# Substitutions in a nanobody designed against a nonstructural protein

The target, a nonstructural protein: MKYFVFAIRDAKVGFMAPTVEQNAPSAVRNFEHAVQNSFSLMNSHPGDYDLYQIGTFDSDSGEIEKQLPEHLCSASDIVR

The starting nanobody, numbered sequentially along its chain: EVQLVESGGGLVQAGGSLRLSCVASGITISDDLMAWYRQPPGNERDWVATILDDRTFYADSVKGRFTVSRDNAKNTLYLQMNSLEPEDTATYYCWDLDENIWGQGTLVTVSS

Computed backbone of the complex, before any changes:
Amino acid sequence: MKYFVFAIRDAKVGFMAPTVEQNAPSAVRNFEHAVQNSFSLMNSHPGDYDLYQIGTFDSDSGEIEKQLPEHLCSASDIVR
Amino acid sequence: EVQLVESGGGLVQAGGSLRLSCVASGITISDDLMAWYRQPPGNERDWVATILDDRTFYADSVKGRFTVSRDNAKNTLYLQMNSLEPEDTATYYCWDLDENIWGQGTLVTVSS
């Protein structure tokens, strides 16, 4: 089964630890939820955080394939 | 009976525009997480766009050219596709992720 690998990029630090989701819409929904948390840095400094798709994961083989990071959304588009 | 039905596909020349529709029946799609996907010939389905509440998100390859929208009164999801390129040739599917229901797809062919 094919999964996708996502990571949030912090403009000040670099990419945060990646997560695996079944599809991009689910990753976007999870990112939105995290950004809406009023105690998170992503809520208070949304200009610094963006969500990217960075690879794939095959659950049958255990193989991870990288891709050029594809931008999915900005935290500043969520905290408006 | 629950279904999503896409329409509006066809043959268009590069630089042209199409508007796809996805009409839902048996469910109400307002406030659902919805997406458009496309499957180019001989390839897997690729994410195109997502709508969540009143927010929209796009793959880089279509950003600025495609616009997703939802008309709750008509229970319909739309994809406005502008500045079409041959690489946009694919079967386009709508997906209601909350109900886990796909449409049957509508073919878009972009000729050079």

Nothing here was measured: every structure and every effect on binding is a computed prediction.

## Asp32 to His and Thr56 to Ile

Does changing the binder's Asp32 to His and Thr56 to Ile improve affinity? No, predicted affinity drops, so the starting design remains the parent, the best design so far and the one the next variant is made from.

Neither Asp32 in CDR1 nor Thr56 in CDR2 touches the target consistently, yet the variant cannot be placed on the target with confidence. The contacts do not explain why.

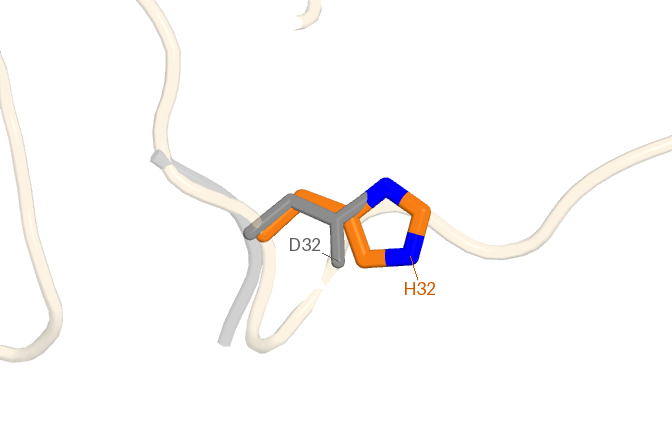
Binder Asp32 to His, laid onto the parent's pose, with the old side chain gray and the new one orange; target residues, blue in these close-ups, are too distant to appear. The close-ups each come from a single predicted structure, whose polar contacts are dashed; the text goes by what most predictions agree on, which may be fewer bonds.

## Thr50 to Ile and Asp54 to Ser

What do Thr50 to Ile and Asp54 to Ser, both in CDR2, do to affinity? Predicted affinity increases, and this variant becomes the parent.

Binder Thr50 touches only the target's Pro25, whereas Ile50 also reaches Ala24 and Val28. A larger, wholly nonpolar side chain plausibly suits this hydrophobic stretch of helix, even though the binder's Ala35 and Trp47 ease away from the proline. Position 54 has no lasting contact before or after, so Ile50 is the likelier contributor, but the two are not tested separately.

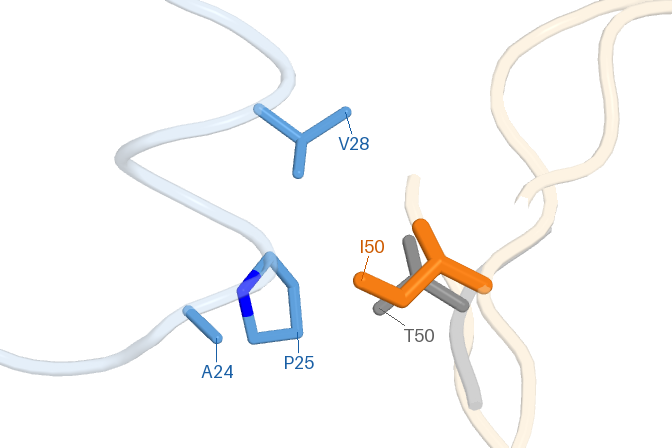
Binder Thr50 to Ile, with target Ala24, Pro25 and Val28.

## Leu33 to Ser, Leu52 to Tyr and Leu97 to Gln

Do Leu33 to Ser, Leu52 to Tyr and Leu97 to Gln impair binding? Yes, predicted binding is severely impaired, and the parent stays.

Each CDR supplies one of these leucines. Leu33 lies against the target's Pro25 and Arg29, Leu52 against Arg29 and Glu32, and Leu97 against Pro25. All three replacements add polar groups, and no reliable pose emerges. Losing so much hydrophobic surface at once may be the cause.

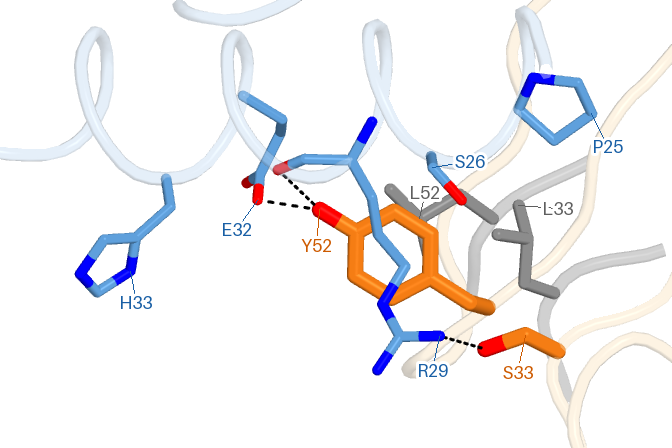
Binder Leu52 to Tyr and Leu33 to Ser, with target Pro25, Ser26, Arg29, Glu32 and His33.

## Leu52 to Arg and Tyr58 to Gly

Would swapping the parent for a variant with Leu52 to Arg and Tyr58 to Gly improve our hit? No, it is a large predicted setback.

Binder Arg52 forms a salt bridge with the target's Glu32, but it also brings a positive charge close to the target's Arg29, which may cancel the benefit. Position 58 in CDR2 only grazes the target either way. Glycine could loosen the backbone there, however, and the binder's Asp60 now sits against the similarly negative Glu70 of the target.

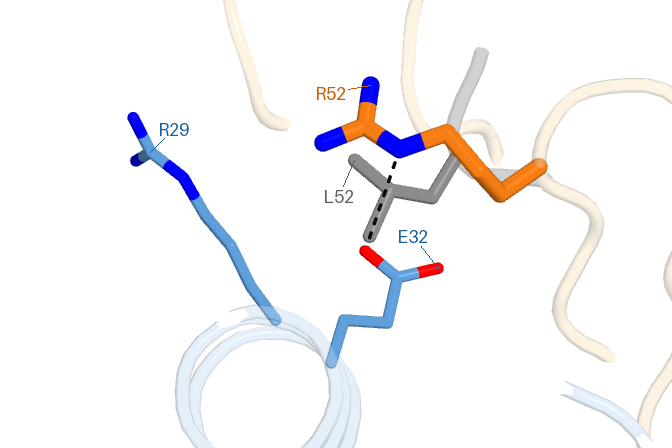
Binder Leu52 to Arg, with target Arg29 and Glu32.

## Thr28 to Asn and Ile50 to Thr

After Thr28 to Asn and Ile50 to Thr, does the binder attach better? No, it is predicted to attach less well, so we keep the parent.

Position 28 in the binder's CDR1 stays out of the interface. Restoring Thr50 gives up the target's Ala24 and Val28, leaving only Pro25. This mirrors the earlier gain and strengthens the inference that isoleucine fills this space better.

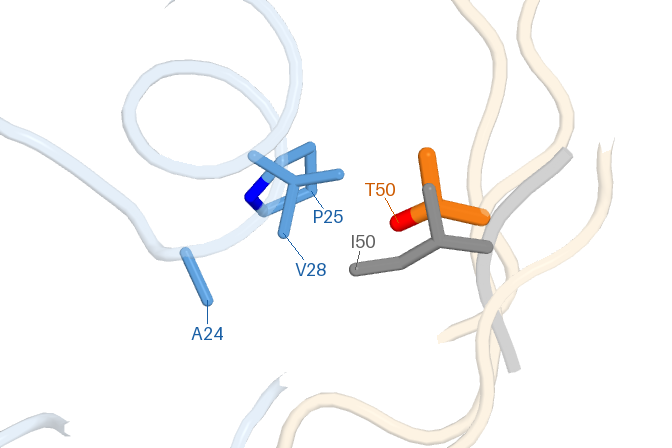
Binder Ile50 to Thr, with target Ala24, Pro25 and Val28.

## Tyr58 to Val, Leu97 to Val and Asn100 to Asp

Can Tyr58 to Val, Leu97 to Val and Asn100 to Asp improve affinity? Yes, predicted affinity improves, and all three substitutions pass into the new parent.

Their own contacts hardly change. Val58 still brushes the target's Leu72, Val97 still rests on Pro25, and position 100 in CDR3 has no regular partner. The gains appear in the binder's framework, where Asp60 touches and hydrogen bonds to target His71 and Lys63 forms a salt bridge with target Asp77. The binder may be settling a little differently, though no single substitution can be credited.

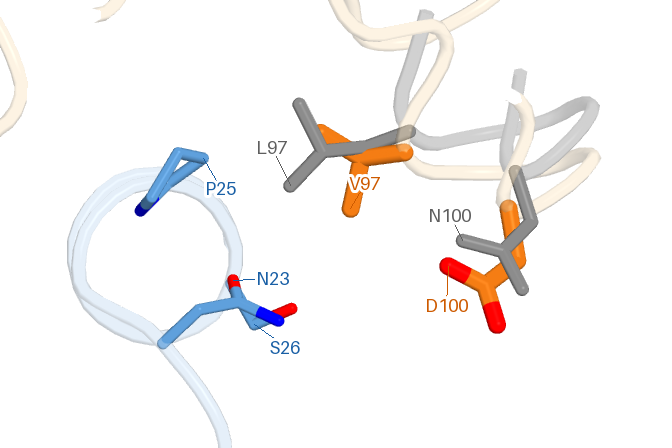
Binder Leu97 to Val and Asn100 to Asp, with target Asn23, Pro25 and Ser26.

## Ala35 to Val and Val97 to Lys

How do Ala35 to Val and Val97 to Lys affect affinity? Predicted affinity decreases sharply, and neither is kept.

In CDR1, Val35 presses on the target's Pro25, which the alanine only skims. Binder Lys97 leaves that proline, hydrogen bonds to target Ser26 and places its charge near target Arg29. Repulsion and a lost nonpolar contact could outweigh the hydrogen bond, and Val35 may also crowd the site.

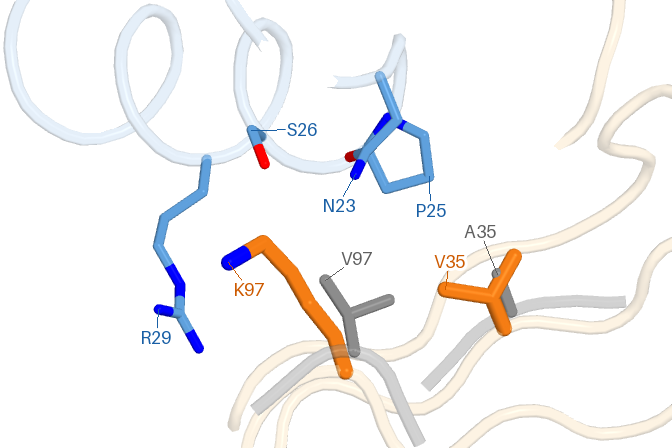
Binder Val97 to Lys and Ala35 to Val, with target Asn23, Pro25, Ser26 and Arg29.

## Leu52 to Val and Phe57 to Ile

Is binding impaired by Leu52 to Val and Phe57 to Ile? Yes, modelled binding weakens, and the parent is unchanged.

The shorter Val52 still meets the target's Arg29 but no longer reaches Glu32. Ile57 in CDR2 keeps the phenylalanine's target partners, Val28, Cys73 and Ile78, while the binder's Arg55 stops resting against Ile78. Both replacements are smaller, so they probably fill the interface less completely.

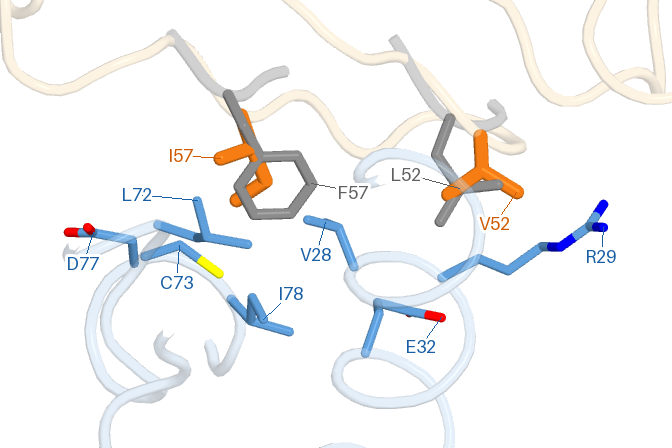
Binder Phe57 to Ile and Leu52 to Val, with target residues including Val28, Arg29, Glu32, Cys73 and Ile78.

## Leu52 to Gly and Trp95 to Ser

Would a variant with Leu52 to Gly and Trp95 to Ser be a better hit than the parent? No, it is a predicted setback, and we set it aside.

Gly52 loses touch with the target's Arg29 and Glu32, and Ser95 in CDR3 loses the tryptophan's contact with Asn23 in a target loop. The binder's Arg55 and Phe57 close in on Glu32, apparently without making up for two missing side chains.

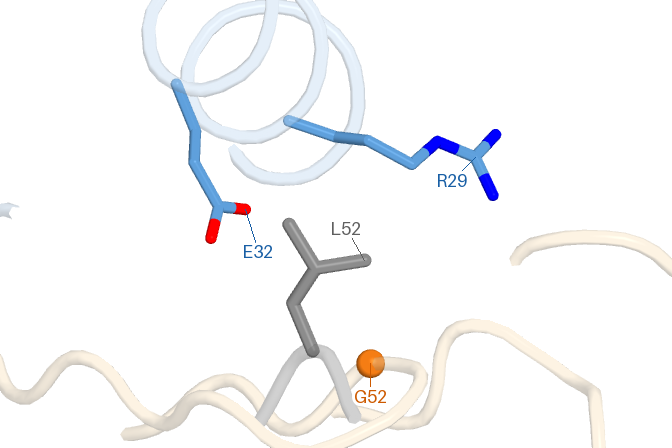
Binder Leu52 to Gly, with target Arg29 and Glu32.

## Val58 to Tyr and Val97 to Gly

With Val58 to Tyr and Val97 to Gly, does the binder attach better than before? No, it is expected to attach less well, and the parent keeps both valines.

Gly97 has no side chain to lay against the target's Pro25, although the binder's Trp95 now touches it. Tyr58 remains marginal, but the framework contacts with target His71 and Asp77 that arrived alongside Val58 disappear. Position 58 may therefore influence how the neighboring framework meets the target.

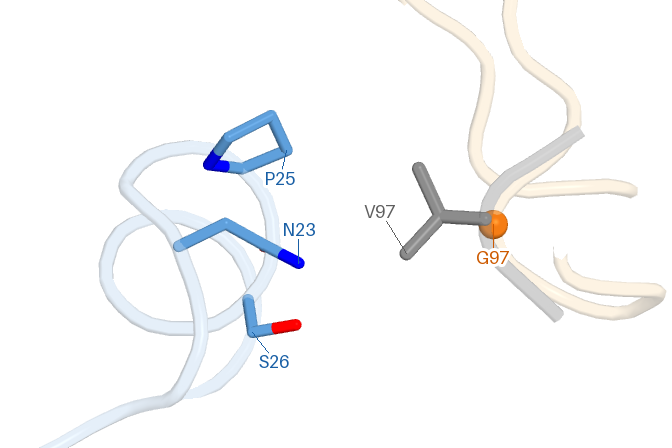
Binder Val97 to Gly, with target Asn23, Pro25 and Ser26.

## Leu52 to Tyr and Val97 to Phe

Does combining Leu52 to Tyr with Val97 to Phe improve affinity? No, predicted affinity drops steeply, and the parent stands.

Aromatic rings replace the binder's aliphatic contacts with target Arg29 and Glu32 at position 52, and with Pro25 at position 97. The model finds no trustworthy arrangement for the complex. Either side chain might fit poorly, and without a pose we cannot tell which.

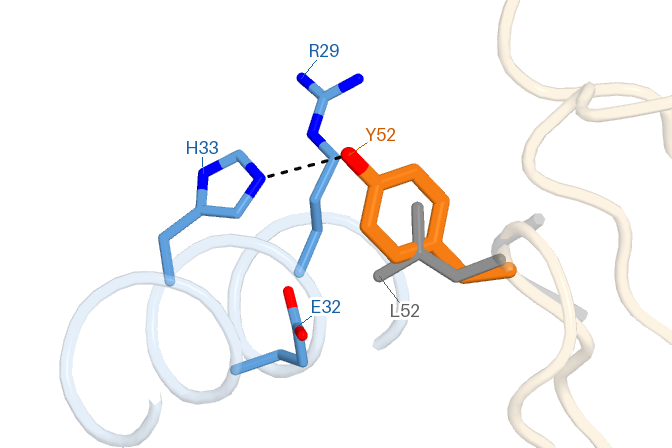
Binder Leu52 to Tyr, with target Arg29, Glu32 and His33.

## Ile50 to Thr and Phe57 to Trp

What is the effect of Ile50 to Thr and Phe57 to Trp? Computed affinity decreases greatly, so both are dropped.

In the parent, Ile50 and Phe57 share the target's Val28, with Ile50 also covering Pro25 and Phe57 reaching Cys73 and Ile78. The variant's placement is uncertain. Earlier designs with Thr50 do hold a pose, which suggests that tryptophan is too bulky here, at least in this combination.

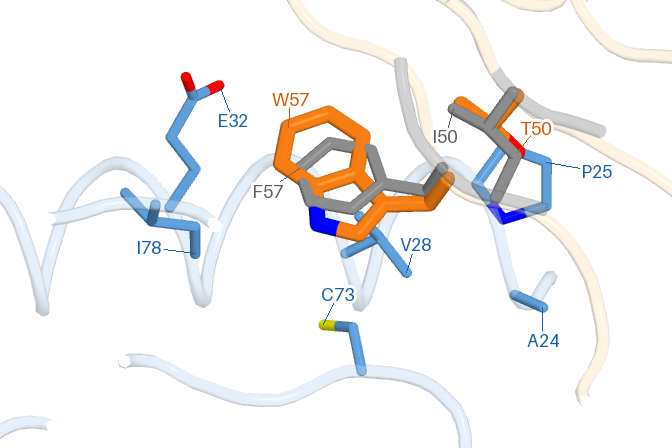
Binder Phe57 to Trp and Ile50 to Thr, with target residues including Pro25, Val28, Cys73 and Ile78.

## Leu33 to His and Leu52 to Tyr

Do Leu33 to His and Leu52 to Tyr weaken binding? Yes, predicted binding is badly impaired, and the parent carries on.

These two binder leucines both lie against the target's Arg29, and with polar rings in their place the complex has no dependable pose. That is the third such result with Tyr52. It casts suspicion on the tyrosine, although other substitutions accompany it each time.

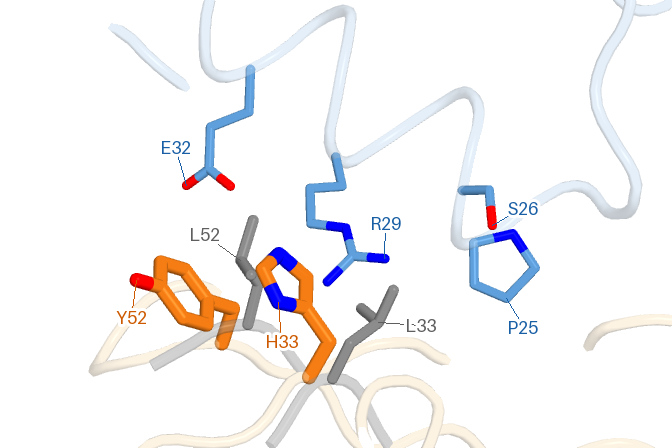
Binder Leu33 to His and Leu52 to Tyr, with target Pro25, Ser26, Arg29 and Glu32.

## Ala35 to Pro, Leu52 to Pro and Arg55 to Phe

Would adopting Ala35 to Pro, Leu52 to Pro and Arg55 to Phe improve our hit? No, the model predicts a major setback, and none is carried forward.

Binder Arg55 in CDR2 makes a salt bridge with target Glu32 and a hydrogen bond to the backbone of Ile78. Phe55 touches both residues and bonds to Glu32 through the backbone, but it cannot pair with the charge. Pro52 keeps only target Arg29, and Pro35 meets target Pro25 while binder Val97 loses it. The new prolines may also strain the nanobody's backbone.

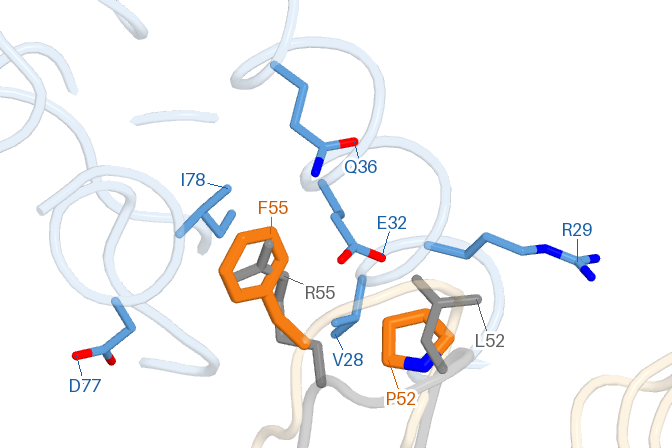
Binder Arg55 to Phe and Leu52 to Pro, with target residues including Arg29, Glu32 and Ile78.

## Ile50 to Thr, Phe57 to Trp and Val97 to Leu

Does the binder attach better after Ile50 to Thr, Phe57 to Trp and Val97 to Leu? No, it is predicted to attach far less well, so the parent remains.

The first two substitutions again alter the residues covering the target's Val28, and again no convincing pose results. Leu97 sits against target Pro25 in earlier designs, but restoring it does not rescue this pair.

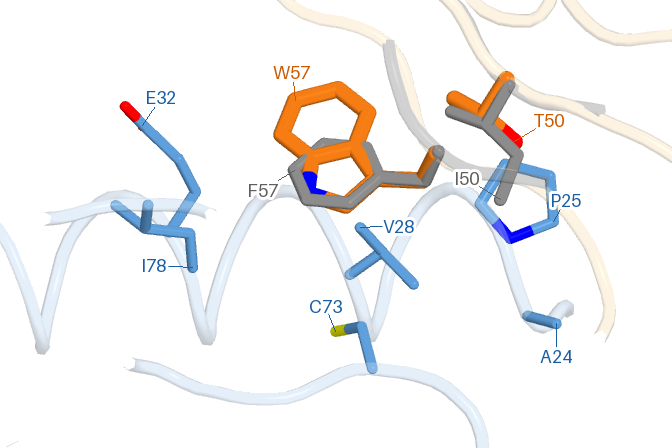
Binder Phe57 to Trp and Ile50 to Thr, laid onto the parent's pose, with target residues including Pro25, Val28, Cys73 and Ile78.

## Leu52 to Phe and Arg55 to Lys

Do Leu52 to Phe and Arg55 to Lys raise affinity? Yes, predicted affinity improves, making this variant the parent.

Phe52 spans the target's Arg29 and Glu32 as leucine does, and its flat face may cover their side chains more fully. Lys55 preserves the salt bridge to Glu32 while giving up target Ile78. Binder Phe57 trades target Cys73 for Glu32, and binder Ala35 settles against Pro25.

Either substitution could account for the gain. Still, position 52 evidently accepts a ring, so the trouble with the Tyr52 variants may lie in the hydroxyl or in the accompanying substitutions.

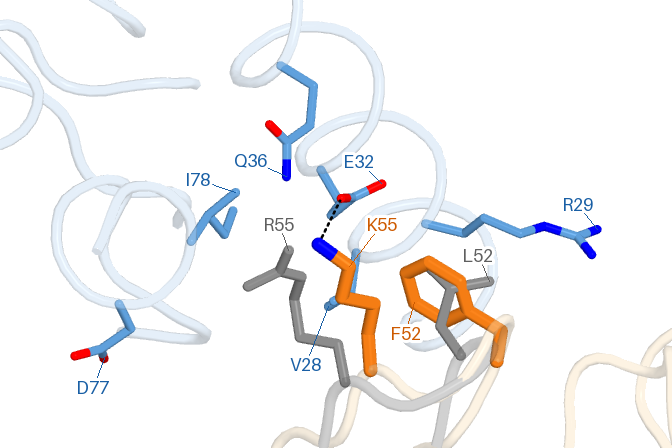
Binder Arg55 to Lys and Leu52 to Phe, with target residues including Arg29, Glu32 and Ile78.

## Leu33 to Phe and Ala35 to Ile

What happens to affinity with Leu33 to Phe and Ala35 to Ile? Predicted affinity decreases sharply, and we stay with the parent.

Phe33 adds the target's Ser26 to its contacts with Pro25 and Arg29, and Ile35 remains on Pro25. However, the binder's Tyr37 and Val97 both lose the proline, and its Trp47 moves onto it, leaving target Leu72. The extra bulk seems to displace neighbors that already fit.

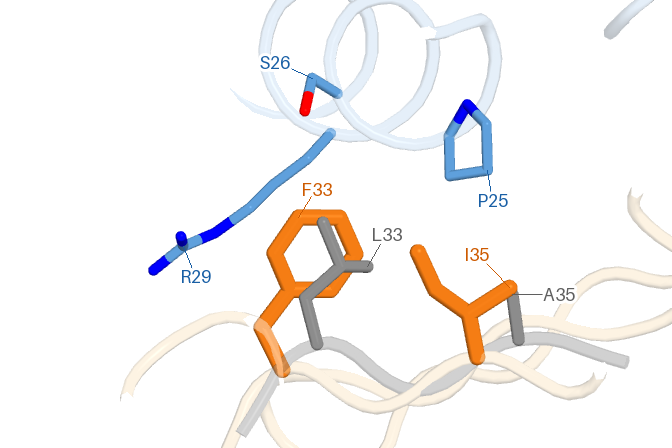
Binder Leu33 to Phe and Ala35 to Ile, with target Pro25, Ser26 and Arg29.

## Phe52 to Glu and Val97 to Gln

Do Phe52 to Glu and Val97 to Gln impair binding? Yes, predicted binding suffers greatly, and neither is retained.

Glu52 gains a salt bridge with the target's Arg29, but the binder's Asp98 loses its own bridge to that arginine, and position 52 no longer touches target Glu32. Gln97 exchanges target Pro25 for a hydrogen bond to Ser26, much as Lys97 does. These polar contacts appear to be poor compensation for the lost nonpolar packing.

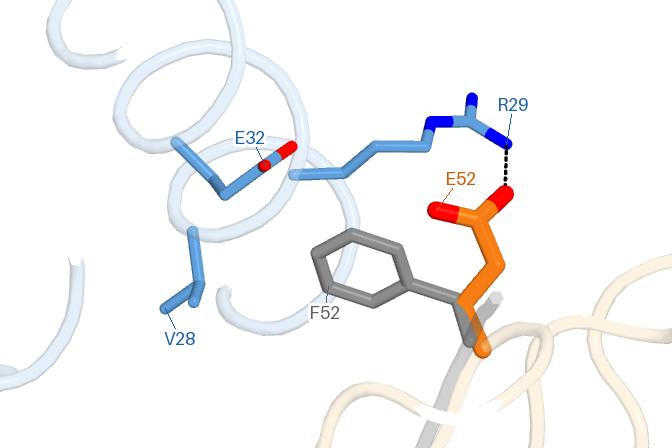
Binder Phe52 to Glu, with target Val28, Arg29 and Glu32.

## The final design

The best design overall is the variant that introduces Phe52 and Lys55, and it also inherits Ile50, Ser54, Val58, Val97 and Asp100. It is predicted to bind far better than the starting nanobody, and its interface is modelled with confidence.

Its sequence: EVQLVESGGGLVQAGGSLRLSCVASGITISDDLMAWYRQPPGNERDWVAIIFDSKTFVADSVKGRFTVSRDNAKNTLYLQMNSLEPEDTATYYCWDVDEDIWGQGTLVTVSS

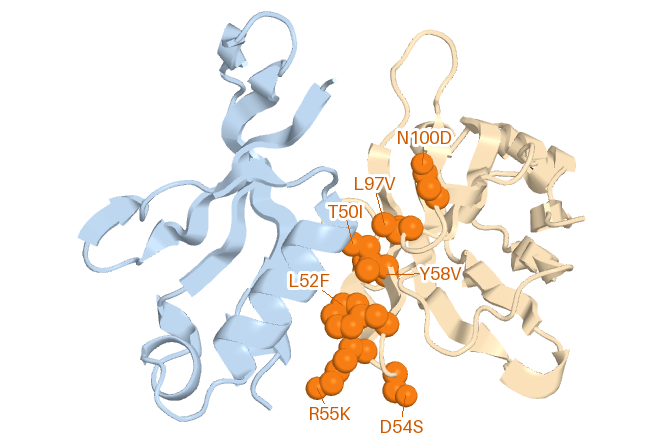
The final complex, with the target pale blue, the binder pale orange and the side chains that differ from the start as orange spheres.

## What this target wants from a binder

The predictions favor a snug, nonpolar surface against the target helix running from Ala24 to Glu32. Most substitutions are tested in groups, so the preferences at single positions are inferences.

Target Pro25 is the hub, surrounded by the binder's Leu33, Ala35, Tyr37, Ile50 and Val97. The favored designs keep position 35 small and positions 33, 50 and 97 aliphatic. Binder Phe57 covers target Val28 and Ile78, and variants with isoleucine or tryptophan there fare worse. Binder Trp47 and Trp95 extend the contact surface to target Leu72 and Asn23.

Between target Arg29 and Glu32, the predictions favor a sizable nonpolar residue at binder position 52, phenylalanine in the best design. The charges are paired from other positions: binder Asp98 with Arg29, and a positive residue at 55 with Glu32. In the framework, Glu44, Asp60 and Lys63 add polar links to target Lys2, His71 and Asp77, respectively.

The predictions argue against extra bulk at binder positions 33 and 35, a positive charge near target Arg29, and tyrosine, a short side chain or either charge at position 52. A new hydrogen bond or salt bridge does not appear to repay the loss of a well-fitted hydrophobic contact on this helix.